# Fitting a nanobody to the helical face of a MIP18 family-like protein

A surface that mixes oily and charged side chains asks two things of a binder at once. It must cover the hydrophobic groups closely, and it must do so without cutting their polar neighbors off from water or from a hydrogen-bond partner. A largely helical site on a bacterial MIP18 family-like domain-containing protein poses this problem.

Target sequence: MSGKPYKMNSNNLKEKIMETLHKVIDPETGIDVVSMGLIKKLEVTDDEKVELIFSPSMPTCPLGFKLAFDIRNAISQVEGVRQIDMQVTDFIYADKLNQILSEVDRTL

Starting nanobody (VHH): QVQLQESGGGLVQAGGSLRLSCAASGRLLSKDVMGWFRQAPGKEREFVAAIIWGGRIINYADSVKGRFTISRDNAKNTVYLQMNSLKPEDTAVYYCAAFVFLSDGGVDLYWGQGTQVTVSS

Predicted complex (target, then binder):
Amino acid sequence: MSGKPYKMNSNNLKEKIMETLHKVIDPETGIDVVSMGLIKKLEVTDDEKVELIFSPSMPTCPLGFKLAFDIRNAISQVEGVRQIDMQVTDFIYADKLNQILSEVDRTL
Amino acid sequence: QVQLQESGGGLVQAGGSLRLSCAASGRLLSKDVMGWFRQAPGKEREFVAAIIWGGRIINYADSVKGRFTISRDNAKNTVYLQMNSLKPEDTAVYYCAAFVFLSDGGVDLYWGQGTQVTVSS
Repeated sequence: MSGKPYKMNSNNLKEKIMETLHKVIDPETGIDVVSMGLIKKLEVTDDEKVELIFSPSMPTCPLGFKLAFDIRNAISQVEGVRQIDMQVTDFIYADKLNQILSEVDRTL
Repeated sequence: QVQLQESGGGLVQAGGSLRLSCAASGRLLSKDVMGWFRQAPGKEREFVAAIIWGGRIINYADSVKGRFTISRDNAKNTVYLQMNSLKPEDTAVYYCAAFVFLSDGGVDLYWGQGTQVTVSS
């Protein structure tokens, strides 16, 4: 961004996030996580906090860890994102992965 | 760019202990995640333990909590898994994993070749 005083509203930021998530590919299917329906909720608040729910397609596979990290890291690169609140659901290790994700947020 | 080598597996009686090591080649950054997964015959690879390379937060699968301890030595670029009170159901190939967070928004996943742990009753 050129530093132009563009007031990023939640709809514009949400669209950029969706575009970025279309680049996150499930290596087992070759299809992006958005087209697969794995992003169950995506909202952006007025203070540029991103809230999302991710449900991996294979609830027992370690790929769920990688895809969750991919999604989180991809969103973190979008200009204007100030905070990410990501929750994994429908995954055997959801509680452990959610704990790791919250700490990754603190180290990023 | 990261290569992982596990060692320390073997045959042990139930109730015994083993210490696994995972030496990484290449630089790990503070936000990277290192962990252990295991795969028993006929089963899918399952989560065991994870540690954030630069942090203190450690996570364990419920089945190993209280018996296994993950730790790291940053100077040696190595992650350890101390396995105590071993049970026959801990029998598996143990894999070290590294989730390397890239500056362009991707995450690379690296696996070691695995080390066999066999717990006899």

All structures and binding effects here are inferred by computation, and none has been observed experimentally. Residues are numbered sequentially along each chain, without an antibody numbering scheme.

On the target, Phe65, Phe69, Ile100 and Val104 lie among polar residues such as Lys66, Asp70, Asn73 and Glu103. The nanobody meets them with its three CDR loops and part of its framework. Every edit is to the nanobody, and each design is built on and compared with the best one so far, called the reference.

## CDR2 beside the target's Glu103

The first edit is Ile57 to Asn, at a CDR2 position that rests against the target's Glu103. This design is a better predicted binder and becomes the reference. Asn57 lies against the same glutamate and adds no hydrogen bond, so the contacts do not explain the gain. An amide may simply be a more comfortable neighbor for a carboxylate than a hydrocarbon is.

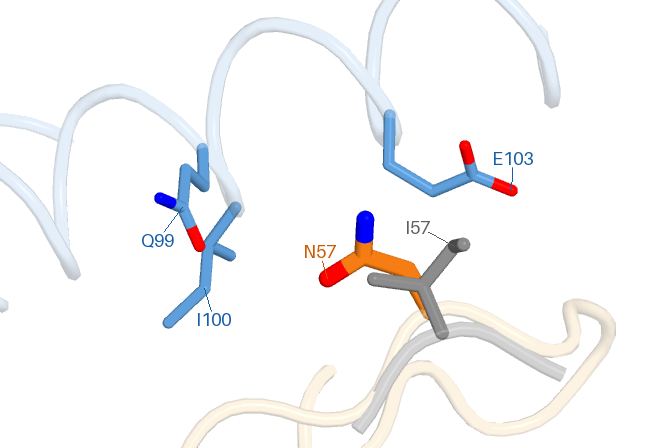
Ile57 to Asn near the target's Gln99, Ile100 and Glu103, with the old side chain in gray, the new one in orange and target residues in blue. Throughout, dashed lines are the polar contacts of just the one model drawn; the discussion ignores those that don't recur across predictions.

## CDR3 along the target's Phe69 helix

In CDR3, Val107 nestles against the target's Phe69, Asp70 and Asn73, while its backbone hydrogen-bonds to Lys66 and Asp70. With Val107 to Asn, the modelled interface deteriorates sharply, and no reliable binding arrangement emerges. Asparagine lacks valine's branch at the beta carbon, which may both shape the loop and supply a nonpolar surface for the target's ring.

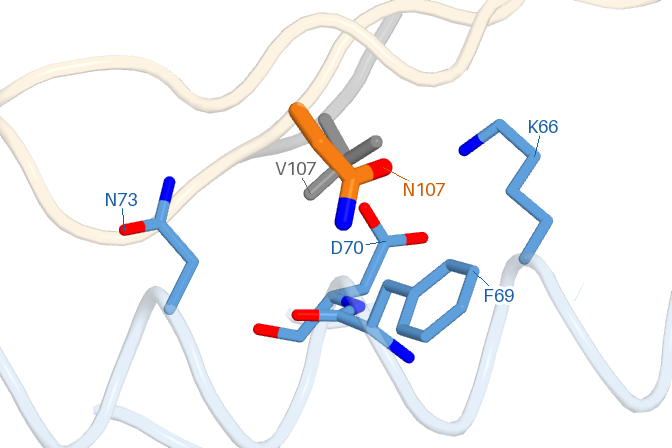
Val107 to Asn, laid onto the earlier design's pose, with the target's Lys66, Phe69, Asp70 and Asn73.

Val107 to Phe puts a large aromatic group in the same spot, beside the target's Phe69. The calculation strongly disfavors it and cannot place the nanobody with confidence. Hydrophobicity alone is evidently not enough. With the backbone held so near the helix, there is probably little room for a ring, and Val107 stays.

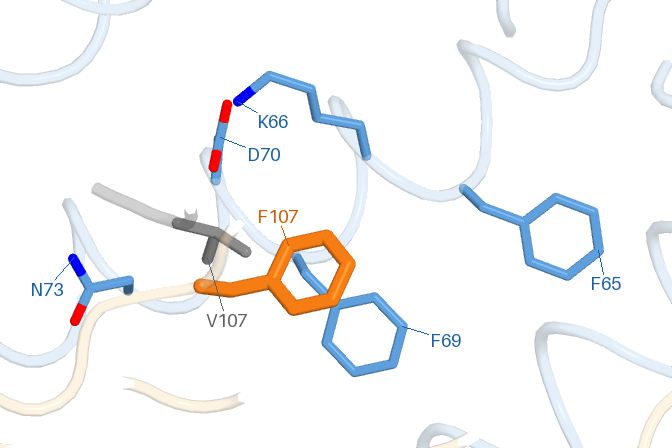
Val107 to Phe, with the target's Phe65, Lys66, Phe69, Asp70 and Asn73.

## The aromatic contacts and their surroundings

The next design pairs Gly55 to Gln in CDR2 with Phe99 to Leu in CDR3. Gly55 only grazes the target's Glu103, whereas Phe99 lies across its Phe65, Lys66 and Phe69. The result is a much poorer predicted binder with no dependable pose. Leucine may cover too little of the aromatic patch, or the CDR2 turn may need glycine's flexibility. Neither edit is kept.

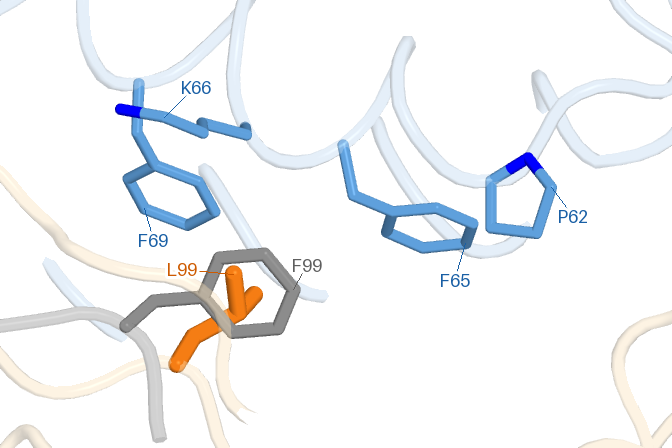
Phe99 to Leu, with the target's Pro62, Phe65, Lys66 and Phe69.

Phe99 to Ser comes with Ser103 to Asp and Gly105 to Ala. Besides Phe99's aromatic contacts, this involves only light touches: Ser103 on the target's Gln77, and Gly105 on its Asn73 and Gln77. The set is predicted to be severely deleterious, leaving the pose uncertain, and is dropped. Removing the ring is a plausible cause, though the added charge or a stiffer turn could contribute.

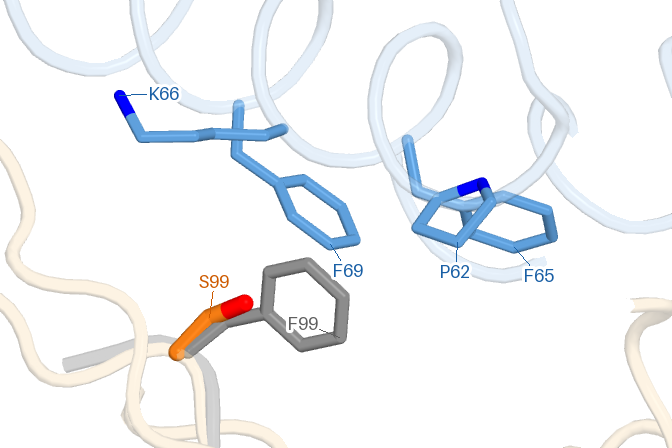
Phe99 to Ser, laid onto the earlier design's pose, with the target's Pro62, Phe65, Lys66 and Phe69.

Another design combines Ile52 to Ser, Arg56 to Thr and Phe101 to Leu. Ile52 sits against the target's Ile100, Glu103 and Val104, Arg56 brushes Glu103, and Phe101 bridges Phe69, Asn73 and Val104. These edits are expected to hurt badly, and no trustworthy complex results. Ile52 and Phe101 both shrink, which may uncover the target's Val104 from either side. The reference stands.

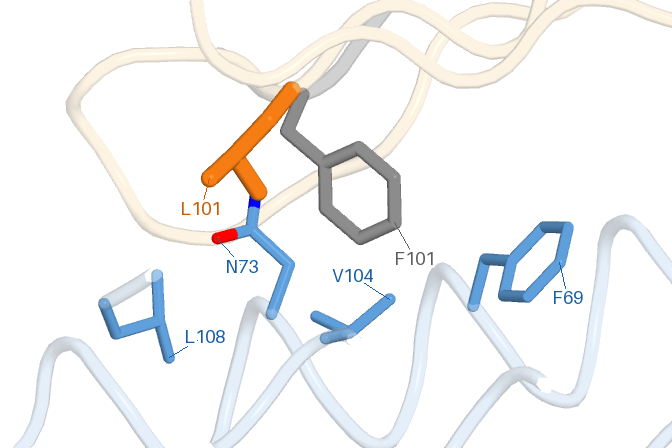
Phe101 to Leu, laid onto the earlier design's pose, with the target's Phe69, Asn73, Val104 and Leu108.

## The CDR3 turn and the target's Asp70

Asp104 to Gly alters a residue at the fringe of the target's Gln77, and Val107 to Thr returns to the position beside its Phe69 and Asp70. The modelled interface improves, and both edits are carried forward.

Thr107 keeps the backbone hydrogen bonds and the contact with the target's Phe69, and its hydroxyl now bonds to Asp70. Threonine is small and beta-branched like valine, which could explain why it fits where asparagine and phenylalanine did not. Gly104 remains peripheral but may relax the turn, so the credit cannot be divided.

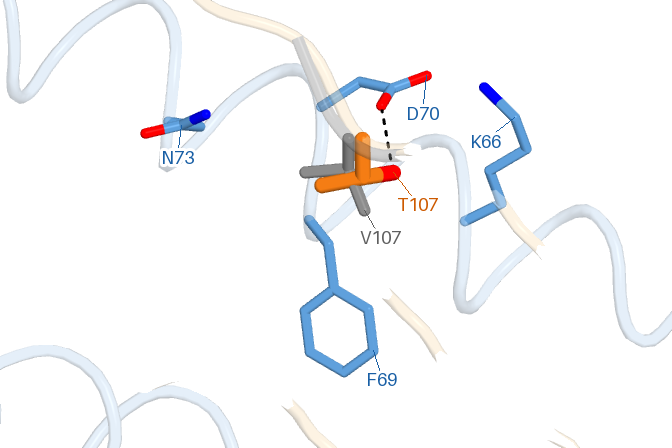
Val107 to Thr, with the target's Lys66, Phe69, Asp70 and Asn73.

Leu29 to Gly, Ile58 to Thr and Gly106 to Leu are then made together. Leu29 and Ile58 have no lasting contact with the target, while Gly106 offers a backbone hydrogen bond to its Asn73. The calculation favors this design, making it the reference.

Leu106 retains that bond and reaches the target's Val24, Asp70 and Ala74, while Gly29 and Thr58 stay clear of the interface. The newly covered surface is the likeliest source of the gain, though no design isolates it. Elsewhere, the nanobody's Ile52 meets the target's Thr107, Asn59 bonds to the target's Glu103, and Lys31 approaches the like charge of the target's Arg72.

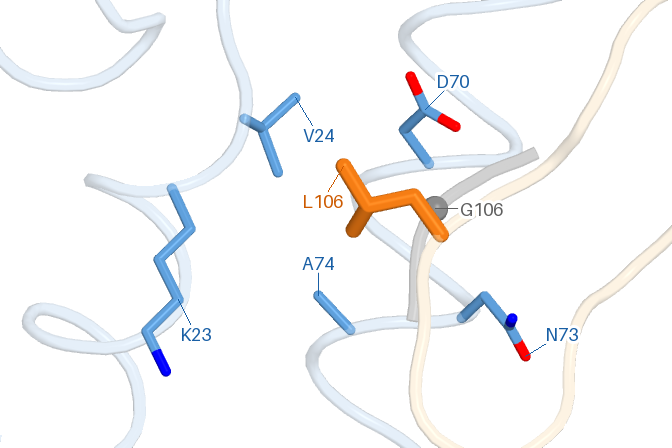
Gly106 to Leu, with the target's Lys23, Val24, Asp70, Asn73 and Ala74.

## CDR3 from the target's Phe65 to Gln77

Phe101 to Ser and Leu102 to Glu change adjacent residues. Phe101 spans the target's Phe69, Asn73 and Val104, and the Leu102 backbone bonds to Asn73. This is a far poorer predicted binder and is set aside. Ser101 has no stable contact, Glu102 merely skims the target's Asn73, and the backbones of Gly104 and Gly105 lose their bonds to its Gln77. The ring may normally brace this whole stretch, although the new charge could also disturb it.

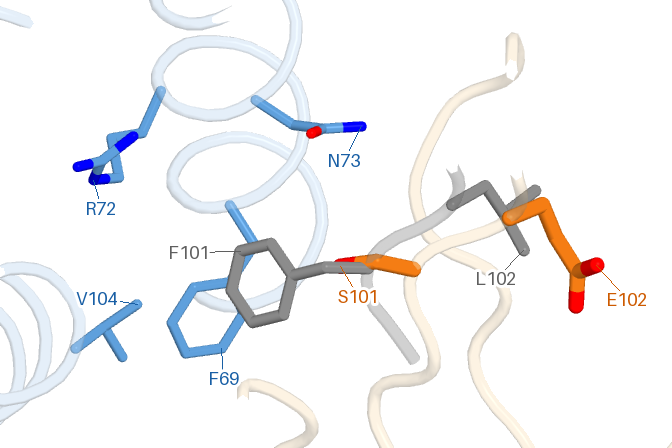
Phe101 to Ser and Leu102 to Glu, with the target's Phe69, Arg72, Asn73 and Val104.

Phe99 to Leu now appears with Ser103 to Met. Phe99 covers the target's Phe65, Lys66 and Phe69, and Ser103 sits at the edge of its Gln77. The pair is predicted to be deleterious and is not kept. Leu99 still touches the target's Lys66 and Phe69 but misses Phe65, and Met103 finds no regular partner. The nanobody's Val33 also loses the target's Phe69, and Phe101 loses its Asn73. New hydrogen bonds from the nanobody's Lys31 apparently do not make up for this looser core.

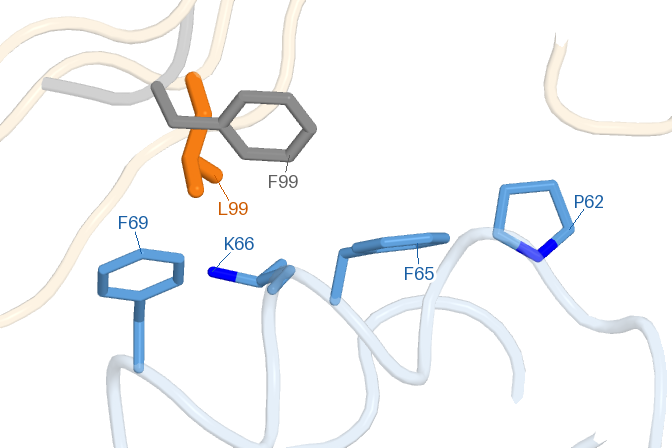
Phe99 to Leu, with the target's Pro62, Phe65, Lys66 and Phe69.

## The outer edge of CDR1

Leu28 to Ile rearranges a side chain that has no persistent contact with the target. The edit is predicted to be neutral, and Leu28 is retained. Ile28 is equally detached. The nanobody's Ile52 and Asn59 lose their recently gained contacts, and Lys31 moves away from the target's Arg72, suggesting that these details have little net effect.

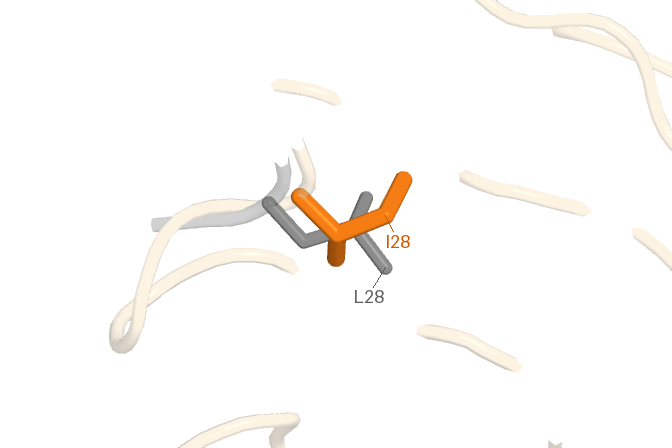
Leu28 to Ile, with no target residue near enough to be drawn.

## Around the target's Phe69 and Val104

Phe99 to Glu, made alone, replaces the ring over the target's Phe65, Lys66 and Phe69 with a carboxylate. The calculation disfavors it heavily, yields no convincing pose, and leaves the reference unchanged. One might expect a salt bridge with the target's Lys66, but sitting between aromatic rings would probably strip the glutamate of water at too high a cost.

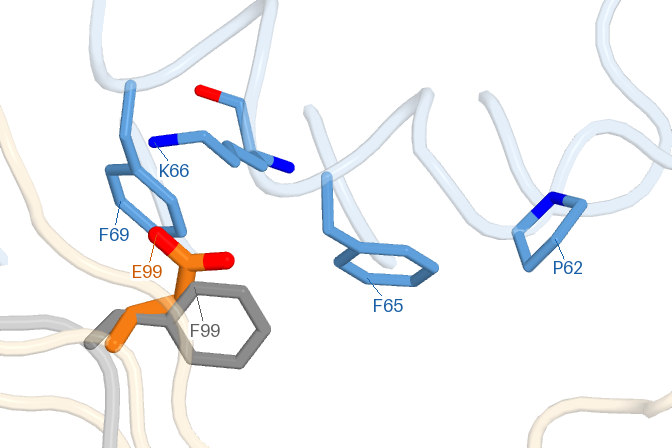
Phe99 to Glu, with the target's Pro62, Phe65, Lys66 and Phe69.

Next come Phe101 to Ile and Gly104 to His. Phe101 lies against the target's Phe69, Asn73 and Val104, and the Gly104 backbone bonds to its Gln77. The modelled interface deteriorates greatly, so both are discarded. Ile101 only grazes the target's Asn73 and His104 its Gln77, while the nanobody's Leu102 and Gly105 lose backbone bonds to that helix. Isoleucine may lack the ring's reach, and histidine may distort a turn that suits glycine.

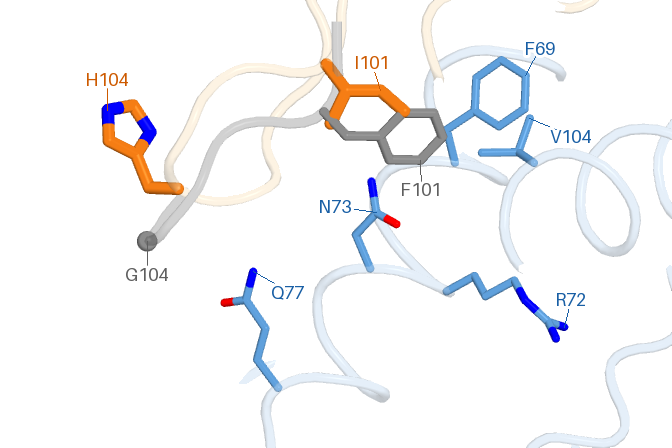
Phe101 to Ile and Gly104 to His, with the target's Phe69, Arg72, Asn73, Gln77 and Val104.

Lys31 to Ile accompanies Phe101 to Ser. In CDR1, Lys31 touches the target's Val104 and Leu108 and lies near its positive Arg72, while Phe101 also contacts Val104, along with Phe69 and Asn73. The combination is expected to hurt greatly, gives no credible pose and is rejected. Any relief from charge repulsion is probably outweighed by losing the ring, though the lysine's own contacts may matter too.

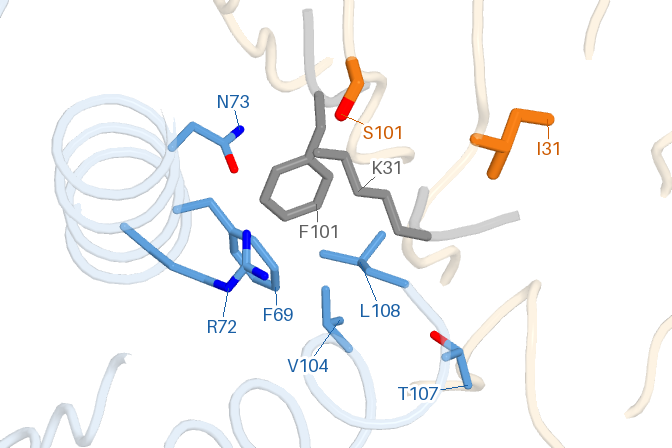
Phe101 to Ser and Lys31 to Ile, with the target's Phe69, Arg72, Asn73, Val104, Thr107 and Leu108.

## CDR2 and the target's C-terminal stretch

Ile52 to Val trims a side chain touching the target's Glu103, Val104 and Thr107, and Asn57 to His changes another neighbor of Glu103. Together they are predicted to be beneficial, and this design becomes the reference.

Val52 keeps the same partners. His57 stays against the target's Glu103 and bonds to it through its backbone, while the nanobody's Asn59 gives up its bond to that residue. In CDR1, Ser30 and Lys31 gain hydrogen bonds to the target's backbone, at Leu108 and at Val104 and Thr107 respectively. The pair may let both loops settle closer, but neither edit is tested alone.

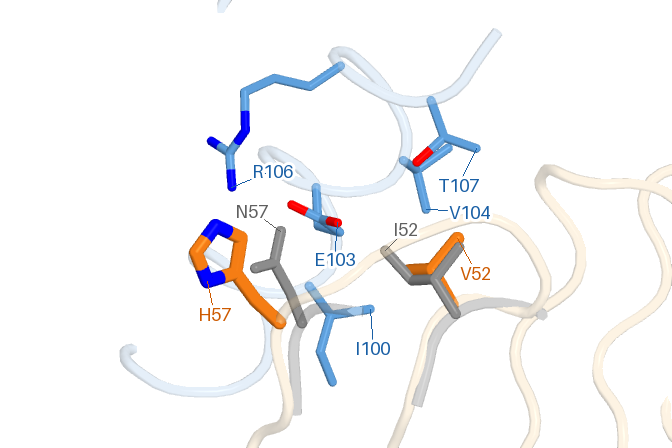
Ile52 to Val and Asn57 to His, with the target's Ile100, Glu103, Val104, Arg106 and Thr107.

## Across the two target helices

His57 to Gln, beside the target's Glu103, is combined with Phe99 to Leu, over its Phe65, Lys66 and Phe69. The design is a poorer predicted binder and is not adopted. Gln57 preserves the histidine's contacts and adds a hydrogen bond to the target's Arg106. Leu99, however, again misses the target's Phe65, and the nanobody's Val33 and Phe101 lose the same partners as before. That recurrence points toward the leucine.

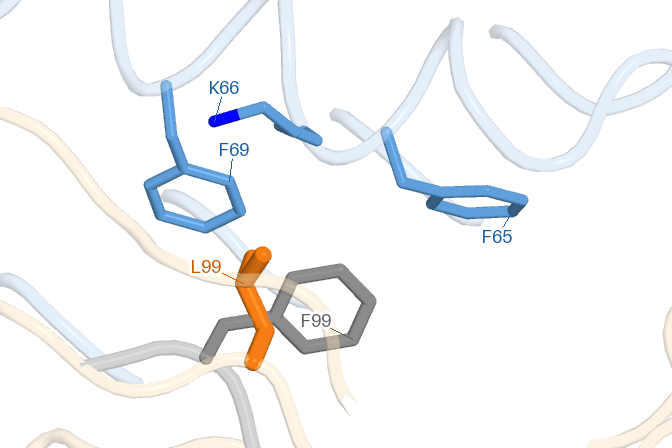
Phe99 to Leu, with the target's Phe65, Lys66 and Phe69.

Val33 to Leu enlarges a CDR1 residue lying between the target's Phe69 and Ile100. Alongside it, Leu102 to Arg changes one whose backbone bonds to the target's Asn73 and Gln77. The calculation strongly disfavors the pair, and neither is retained. Leu33 keeps its partners, but Arg102 loses those bonds, Lys31 loses its hold on the target's backbone, and Ala50 leaves the target's Ile100. Extra bulk may wedge the surfaces apart, or arginine may be repelled by the target's Arg72.

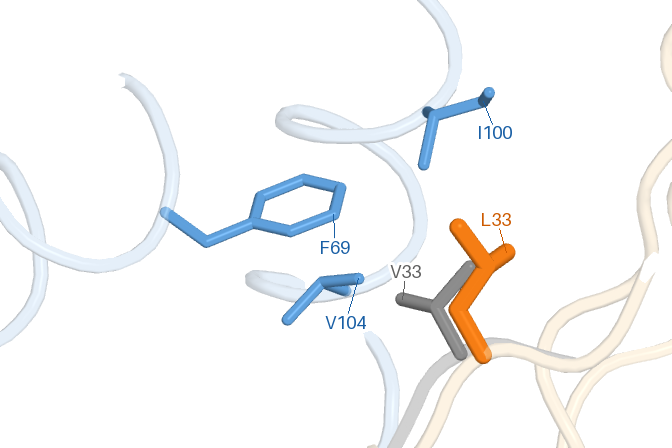
Val33 to Leu, with the target's Phe69, Ile100 and Val104.

Ser30 to Arg, Phe99 to Leu and Leu109 to Tyr span the site. Ser30 bonds to the backbone of the target's Leu108, Phe99 covers its Phe65, Lys66 and Phe69, and Leu109 leans on Lys66. The modelled interface deteriorates markedly, and the reference holds. Arg30 keeps its bond and Tyr109 additionally reaches the target's Leu63, but Leu99 once more loses the target's Phe65. The contacts do not explain why this drop exceeds those of the designs pairing Leu99 with Met103 or Gln57.

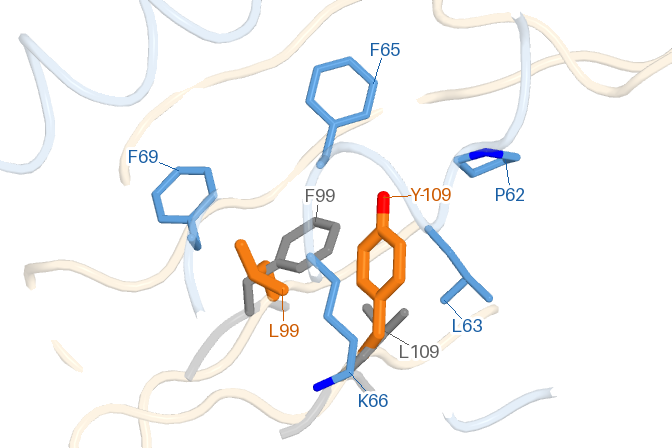
Phe99 to Leu and Leu109 to Tyr, with the target's Pro62, Leu63, Phe65, Lys66 and Phe69.

## What this target wants from a binder

The best design overall is the one that introduced Val52 and His57. It also carries Gly29, Thr58, Gly104, Leu106 and Thr107, and it is a far better predicted binder than the starting nanobody, with a confidently modelled interface.

Final sequence: QVQLQESGGGLVQAGGSLRLSCAASGRLGSKDVMGWFRQAPGKEREFVAAIVWGGRHTNYADSVKGRFTISRDNAKNTVYLQMNSLKPEDTAVYYCAAFVFLSGGLTDLYWGQGTQVTVSS

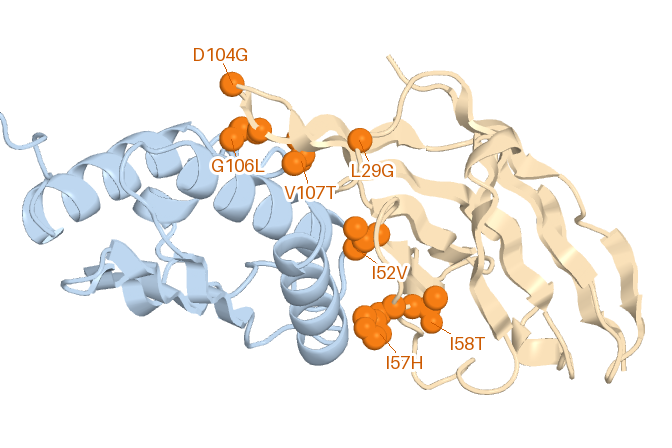
The whole final complex, with the target in pale blue, the binder in pale orange and side chains that differ from the start as orange spheres.

The predictions favor an aromatic core, with the nanobody's Phe99 over the target's Phe65 and Phe69, and Phe101 between its Phe69 and Val104. Every design replacing either ring is disfavored, although only Phe99 to Glu was tested alone. Framework residues Phe37, Phe47 and Asp62, never edited, extend the interface, with Asp62 forming a salt bridge to the target's Lys96.

Around that core, the predictions favor a CDR3 whose backbone can bond to the target's Lys66, Asp70, Asn73 and Gln77. The favored designs have glycines at nanobody positions 104 and 105, a leucine at 106 reaching the target's Val24 and Ala74, and a small beta-branched residue at 107, where threonine can bond to the target's Asp70. In CDR2, they have a compact hydrophobe at 52 and a polar residue at 57 beside the target's Glu103.

The calculations argue against charge at nanobody position 99, asparagine or a bulky ring at 107, and smaller side chains in place of either central phenylalanine. Charged residues at 102 are also suspect, though never isolated. In these models, an extra contact at the rim does not repay a loss of packing in the center.